# Design review of a minibinder for elongation factor Tu

The target was elongation factor Tu from Streptosporangiaceae.

Target sequence: MAANVKVRALITLLPPEEGGLPRPLPSRTRSLVVRGRHREGHEMHSRPFSAAISTDDEQPLSPGDRDHVVTIVLHDAEALHYLRPGEDFQLWCGHEVGSGVVSRRVLV

Starting binder sequence: SEEERLRRLAETLLATLKIDLASIAAGKKRKVKNLAELFSKKQVSDAKAAYAEINDKVVASEEHFSDSFMLLFAKLSVHYALFHENVVKHQ

The predicted pose of the binder on its target:
Amino acid sequence: MAANVKVRALITLLPPEEGGLPRPLPSRTRSLVVRGRHREGHEMHSRPFSAAISTDDEQPLSPGDRDHVVTIVLHDAEALHYLRPGEDFQLWCGHEVGSGVVSRRVLV
Amino acid sequence: SEEERLRRLAETLLATLKIDLASIAAGKKRKVKNLAELFSKKQVSDAKAAYAEINDKVVASEEHFSDSFMLLFAKLSVHYALFHENVVKHQ
């Protein structure tokens, strides 16, 4: 079965004056790329993933948010290697707009 | 419509970016340090402009786009992120 990867995370979005988004995104958004990192041997590897991000509080993703609780769904099984509990990741849409940390997987 | 225009732009850009970028993401075993040499400066400039237009419109009003378009945009965005990392940053 080709399974979606689901993780819970805390995300922080840069304010617009630091290069963040110019306006909020809806509480369910597909506009952001998640760039994860994975150590393999002695090298760190970076990999972008398409993502559907949903806020747990159903509020918009607003520039300047700190530690906003989200669920992230990724349609690539390789995401399990890049988005492990406690790992940092970047939020990106042509440039960095935020970051996050994986807290735990959300099981359906 | 604007979605139809942006869809055509996105499909064209995706086709341009569909050189072997997917294998870079899948394995990281290929050191494609020469990938930047496959694109002229004009091709890079055109790709950046096309992505910026699409991205700016999506970020401004994501809810106005169909699910099928958003899936296309998500796929494009992954390919563009790889292009940015391996080509744009090396100019």

All structures and outcomes here were computed, and none was confirmed by experiment.

Candidate 1. Glu62→Asp shortened a binder loop residue that lay against target Pro26 and Thr29 and hydrogen-bonded to Thr29, Ser31 and the Arg30 backbone. Introducing it was predicted to lower binding sharply, so the starting design remained the parent sequence. The variant could not be placed reliably on the target. Aspartate kept the charge but, one methylene shorter, probably could not reach the same partners.

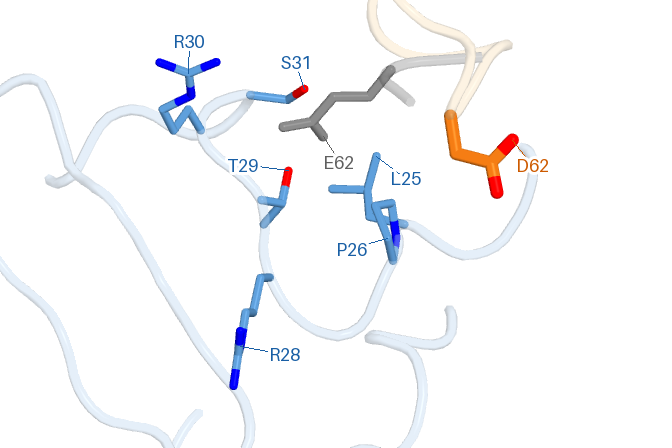
Glu62→Asp with target Pro26, Thr29, Arg30 and Ser31, showing the old side chain in gray, the new in orange and target residues in blue. Throughout, dashed lines are the polar contacts of just the one model drawn; a bond that most other predictions lack is treated as absent in the text.

Candidate 2. Ala74→Gly and Ser77→Ala trimmed two residues in binder helix 3, the first grazing target Ser50 and the second target Val33 and Trp92. The pair improved predicted binding and was carried forward. The contacts stayed marginal and did not explain the gain. Smaller residues may have let the helix settle more comfortably, but neither replacement was tested alone.

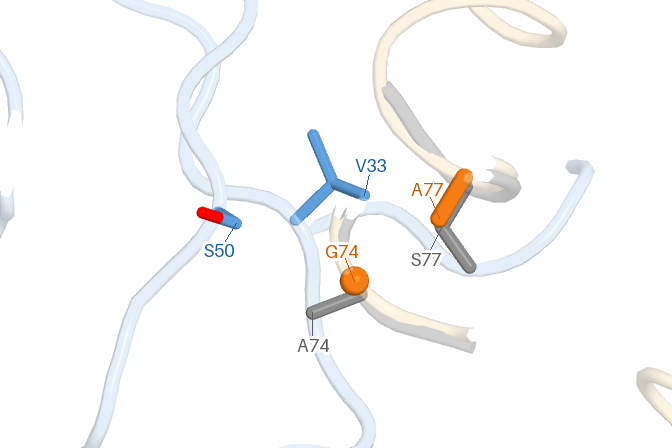
Ala74→Gly and Ser77→Ala with target Val33 and Ser50.

Candidate 3. Val58→Ser in binder helix 2 came with Phe73→Leu in helix 3; the valine had brushed target Ser31, and the phenylalanine had rested on it. The computed effect on binding was strongly unfavorable, and the pair was dropped. No dependable bound arrangement emerged, so the contacts could not show which replacement was responsible.

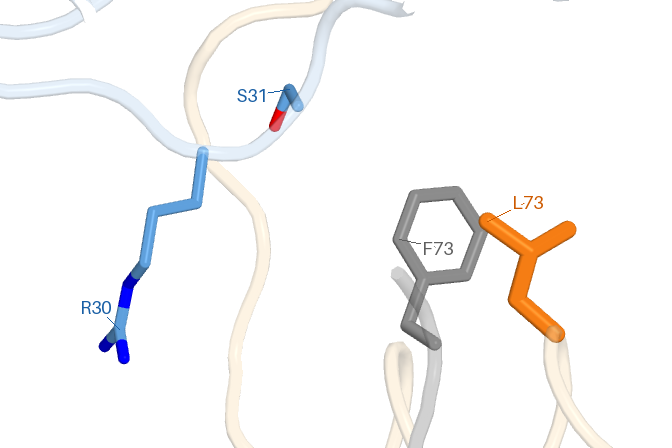
Phe73→Leu with target Arg30 and Ser31, the variant overlaid on the earlier design's pose.

Candidate 4. Val58→Ser alone put a small polar group where the valine had skimmed target Ser31. Carrying it, the binder was severely impaired in predicted binding, and the parent sequence stood. Ser58 made no stable target contact and the binder shifted, separating its Asn55, Phe73 and Tyr80 from target Cys93, Ser31 and Trp92, respectively. The valine probably supported the packing that positioned these residues, and its loss could have accounted for candidate 3.

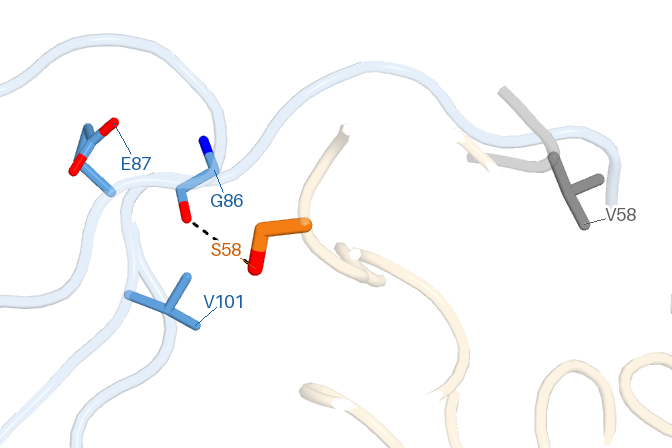
Val58→Ser with target Gly86, Glu87 and Val101, the old binder overlaid on the new pose.

Candidate 5. Val78→Tyr and Glu85→Ala altered binder helix 3, where the valine nestled against target Pro48, Phe49 and Ser50 and the glutamate formed a salt bridge with target Arg35. The pair appeared to impair modelled binding greatly and was discarded. With no credible placement on the target, both added bulk and the missing charge remained possible causes.

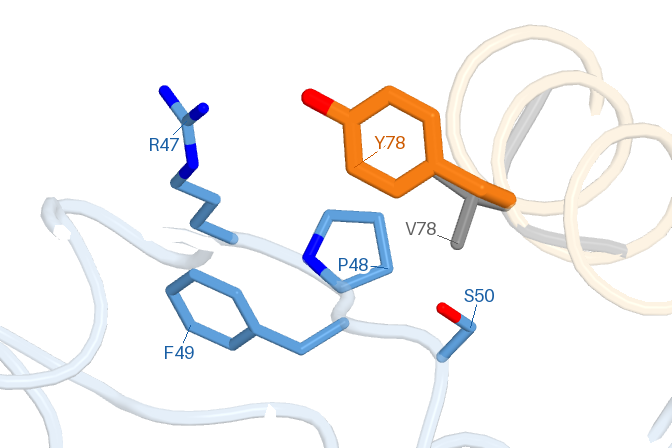
Val78→Tyr with target Pro48, Phe49 and Ser50, the variant overlaid on the earlier design's pose.

Candidate 6. Val78→Tyr by itself enlarged the residue facing target Pro48, Phe49 and Ser50. Against the parent sequence, the computed outcome was strongly negative, and it was not kept. The binding geometry was again uncertain, even with binder Glu85 present. The rigid aromatic ring was probably too large for this close approach to the target.

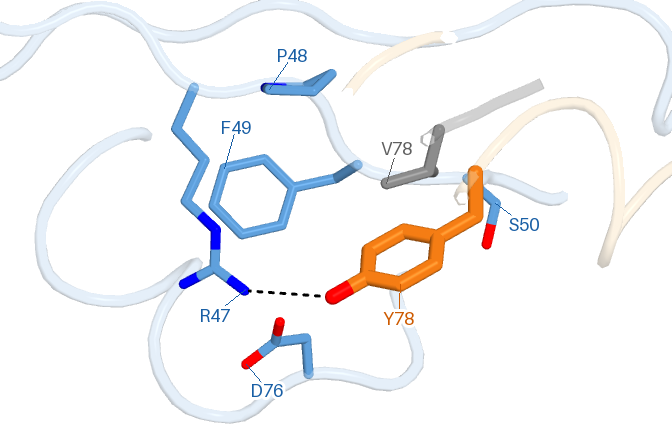
Val78→Tyr with target Arg47, Pro48, Phe49 and Ser50.

Candidate 7. Tyr51→Phe changed a binder helix 2 residue lightly touching target Trp92 and Gly94, and Ala81→His a helix 3 residue seated against target Pro48 and Trp92. Introducing both was predicted to leave binding about the same, and neither was retained. Phe51 grazed only Gly94, while His81 kept the alanine's partners and reached target Arg35. Position 81 seemed to have spare room, although the added contact brought this pair no net benefit.

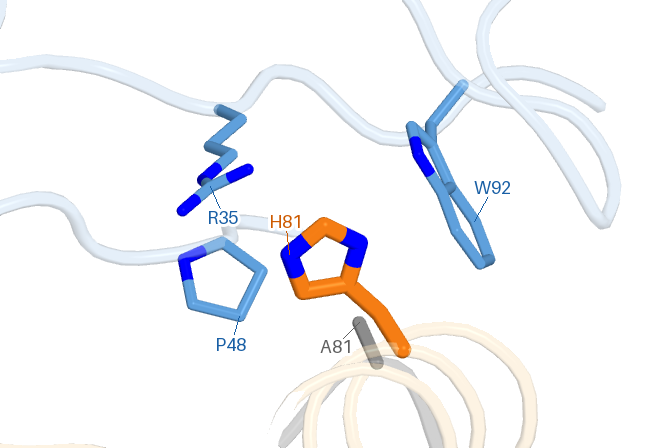
Ala81→His with target Arg35, Pro48 and Trp92.

Candidate 8. Phe73→Gln exchanged the ring lying on target Ser31 for a polar amide. It did essentially nothing to predicted binding, and the parent sequence stayed. Gln73 had no persistent target contact, and a salt bridge between binder Asp67 and target Arg30 disappeared. Both the ring contact and that bridge therefore seemed dispensable.

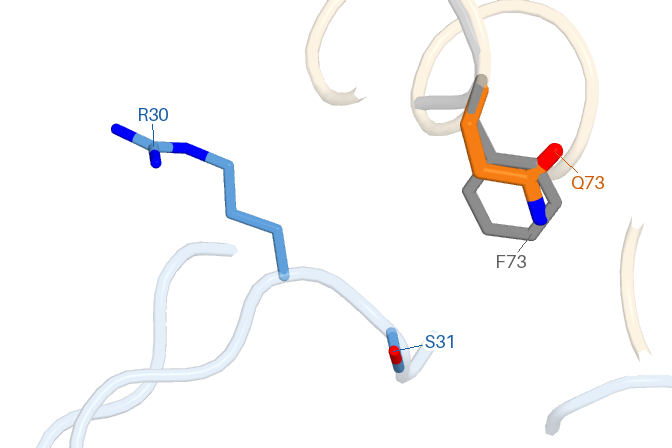
Phe73→Gln with target Arg30 and Ser31.

Candidate 9. Ala60→Gln lengthened a binder helix 2 residue just reaching target Arg23, while Met70→Glu charged a helix 3 residue lying against target Arg30. The predicted effect on binding was highly unfavorable, and both were set aside. Glu70 still contacted Arg30, but binder Glu62 lost its packing and hydrogen bond with target Thr29 and its bond to the Arg30 backbone. Although an acid might seem to suit arginine, here it may have disturbed the neighboring hydrogen bonds.

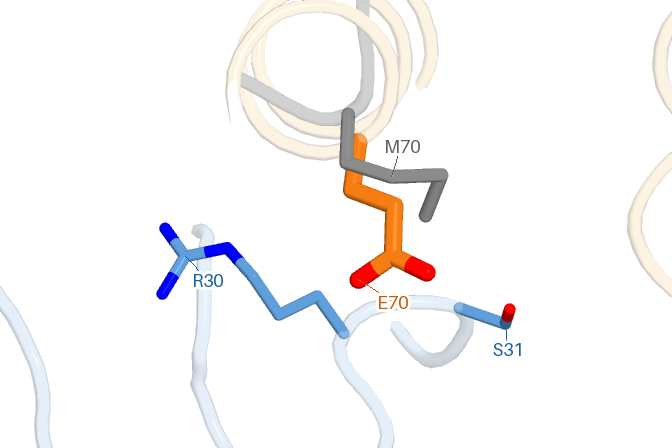
Met70→Glu with target Arg30 and Ser31.

Candidate 10. Ala60→Gln was made alone, at the alanine bordering target Arg23. With it, the binder was essentially unchanged in modelled binding, and it was not adopted. Gln60 met Arg23 just as faintly, consistent with a tolerant position at the rim. This pointed to Met70→Glu, alone or in combination, as the likely liability in candidate 9.

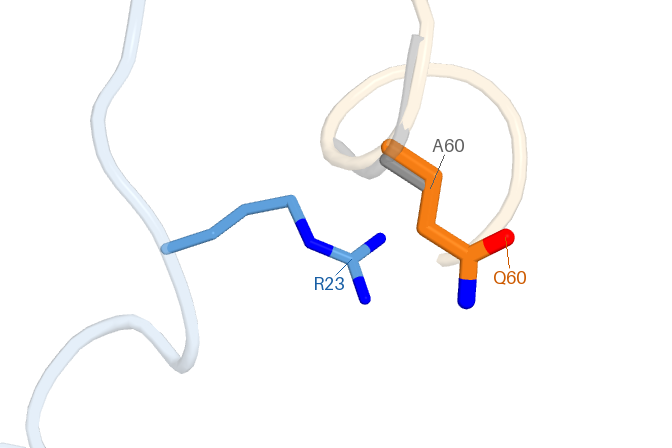
Ala60→Gln with target Arg23.

Candidate 11. Leu71→Asp and Ala81→Asn added polarity to binder helix 3, where the leucine had no regular target partner and the alanine met target Pro48 and Trp92. The pair appeared to improve computed binding and entered the parent sequence. Asp71 formed a salt bridge with target Arg30, and Asn81 hydrogen-bonded to target Arg35 while keeping the alanine's contacts. Binder Glu85 traded its salt bridge with Arg35 for packing, and binder Asn55 lost its bond to target Cys93. The new arginine interactions plausibly outweighed those losses, though neither replacement could be credited separately.

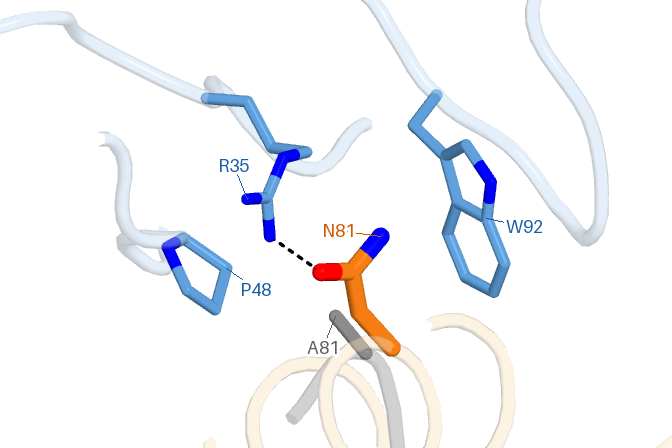
Ala81→Asn with target Arg35, Pro48 and Trp92.

Candidate 12. Val59→Asp placed a charge in binder helix 2, where the valine loosely touched target Leu21, Arg23, Leu25, Ser31 and Cys93. The computed outcome was negative for binding, so valine stayed. Asp59 kept all those faint contacts except Leu21. A carboxylate was probably costly to shield from water in these partly hydrophobic surroundings.

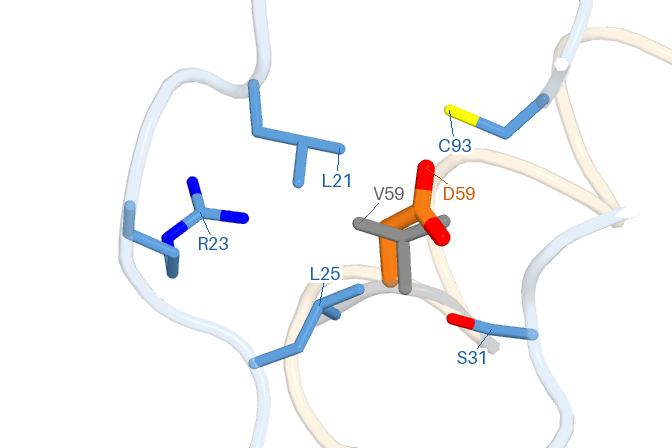
Val59→Asp with target Leu21, Arg23, Leu25, Ser31 and Cys93.

Candidate 13. Lys29→Arg changed a binder helix 1 residue with no lasting target contact, and Leu82→Ile a helix 3 residue resting on target Pro48. Together they were predicted to leave binding intact, and they were not carried forward. Arg29 found no partner, Ile82 still met Pro48, and binder Asn55 regained its bond to the target Cys93 backbone. Conserved charge and hydrophobicity likely explained the tolerance.

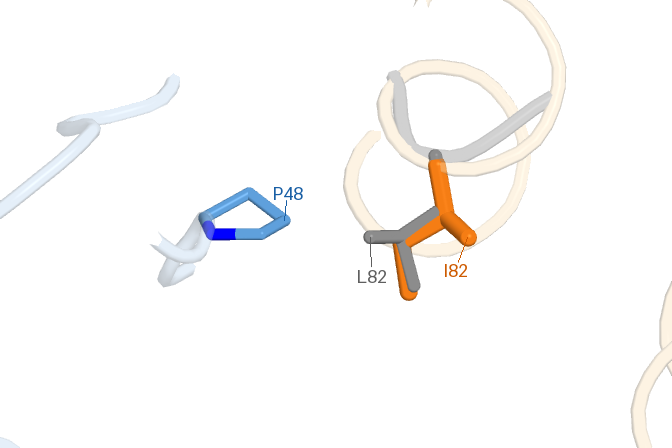
Leu82→Ile with target Pro48.

Candidate 14. Leu82→Met substituted an unbranched chain for the leucine against target Pro48. It made little difference to predicted binding, and the parent sequence was kept. Met82 preserved the contact, and the bond from binder Asn55 to target Cys93 again returned. The exact shape of this hydrophobic side chain seemed unimportant.

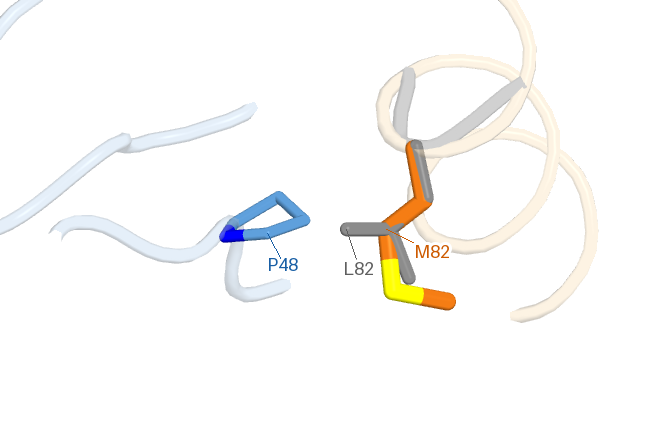
Leu82→Met with target Pro48.

Candidate 15. Gly74→Arg and Glu85→Ser changed binder helix 3 residues that grazed target Ser50 and leaned on target Arg35, respectively. The modelled effect on binding was very unfavorable, and the pair was rejected. Arg74 pressed against the like-charged target Arg30, and Ser85 scarcely reached Arg35. Binder Asp71 lost its bridge to Arg30 and binder Glu62 left target Pro26, although binder Asn55 and Val59 gained contacts with target Cys93 and Pro22. Charge repulsion was a plausible cause, but the two replacements were not separated.

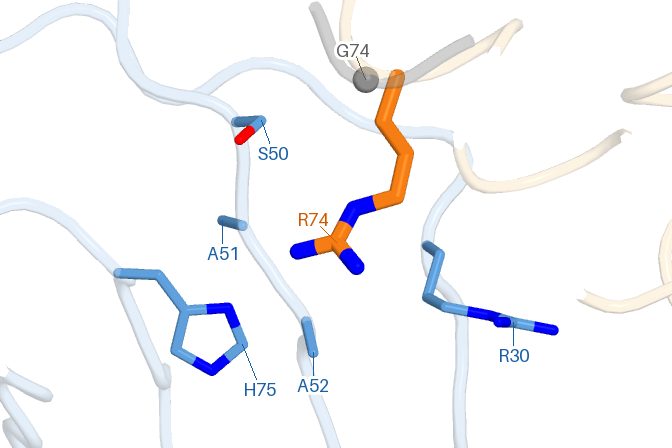
Gly74→Arg with target Arg30, Ser50, Ala51 and Ala52.

Candidate 16. Lys31→Gly removed a binder loop side chain that made no sustained contact with the target. Carrying it, the binder was improved in predicted binding and became the parent sequence. Gly31 had no target partner either, while binder Asn55 recovered its bond to the target Cys93 backbone. That bond had also returned in candidates without a gain, so the contacts did not explain the result; glycine may have eased the loop's conformation.

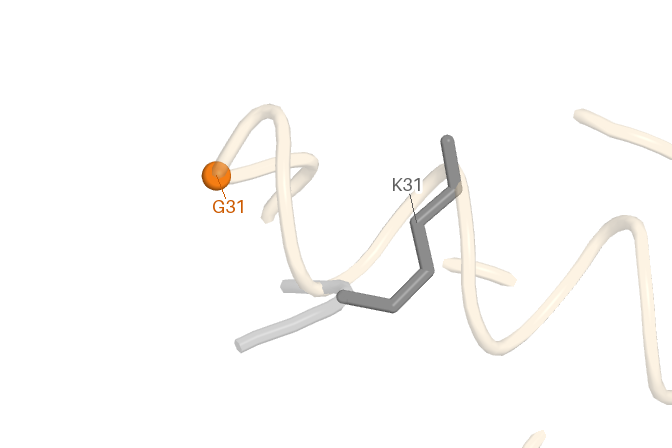
Lys31→Gly, the old binder overlaid on the new pose, with no target residue near enough to draw.

Candidate 17. Val78→Met lengthened the side chain set against target Pro48, Phe49 and Ser50. It appeared to have little effect on computed binding and was not retained. Met78 kept the same partners. Unlike tyrosine, the flexible chain could presumably bend to fit the available space.

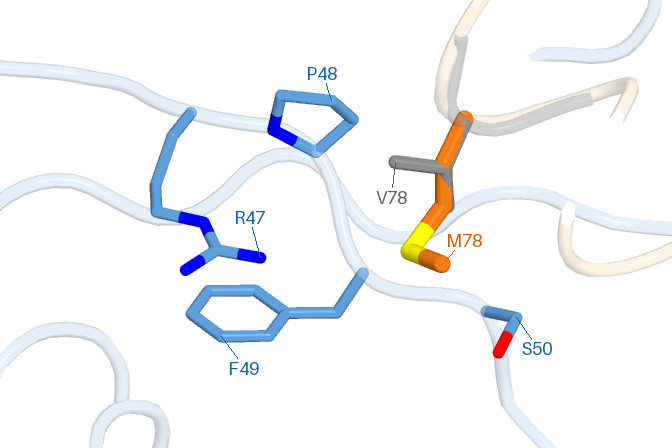
Val78→Met with target Pro48, Phe49 and Ser50.

Candidate 18. Asn55→Tyr replaced the binder helix 2 amide that hydrogen-bonded to the target Cys93 backbone. Relative to the parent sequence, the computed outcome was negative, and asparagine stayed. Tyr55 lay against Cys93 without the bond, and binder Glu62 lost its contact with target Pro26. Since candidate 11 had improved despite losing that bond, the ring's bulk may have mattered as well.

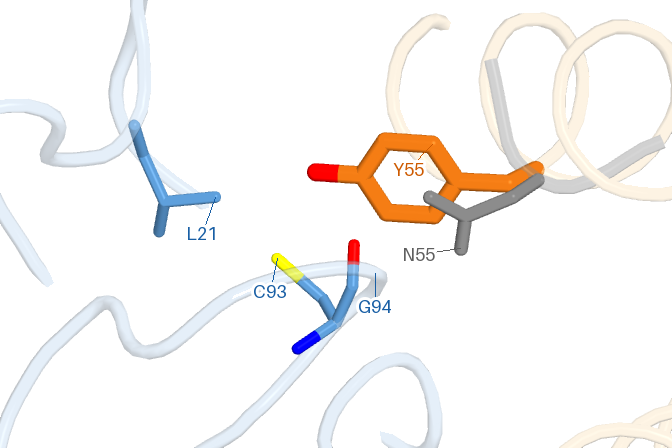
Asn55→Tyr with target Leu21, Cys93 and Gly94.

The best design was candidate 16, which combined Lys31→Gly, Leu71→Asp, Ala74→Gly, Ser77→Ala and Ala81→Asn. Its predicted binding was far better than that of the starting design, and its interface was modelled with confidence.

Final binder sequence: SEEERLRRLAETLLATLKIDLASIAAGKKRGVKNLAELFSKKQVSDAKAAYAEINDKVVASEEHFSDSFMDLFGKLAVHYNLFHENVVKHQ

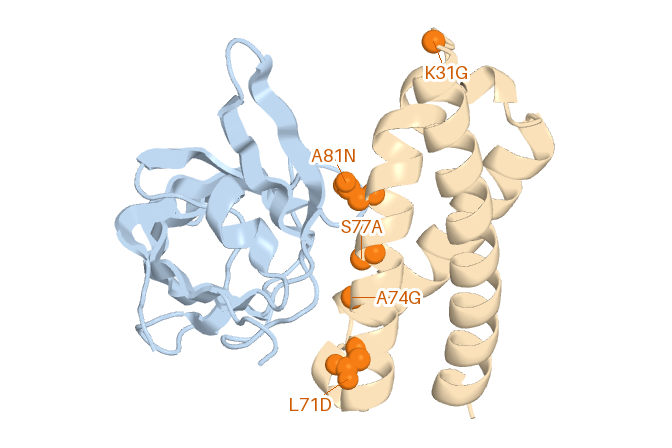
The whole final complex, with the target pale blue, the binder pale orange and side chains that differ from the start as orange spheres.

At the target loop from Pro26 to Ser31, the predictions favored a binder with the full reach of Glu62, and with Met70 and Asp71 beside target Arg30. At target Pro48 they favored nonaromatic hydrophobic residues: valine or methionine at binder position 78, and leucine, isoleucine or methionine at 82. Binder Tyr51, Tyr80, Asn81 and His84 gathered around target Trp92, with Asn81 and Glu85 meeting target Arg35. Within the binder, the predictions also favored valines at 58 and 59, a compact amide at 55, glycine at 31 and, as a pair, small residues at 74 and 77. They disfavored a shorter acid at 62, serine at 58, aspartate at 59 and tyrosine at 55 or 78. On the less direct evidence of paired replacements, they also disfavored an acid at 70, and arginine at 74 combined with serine at 85.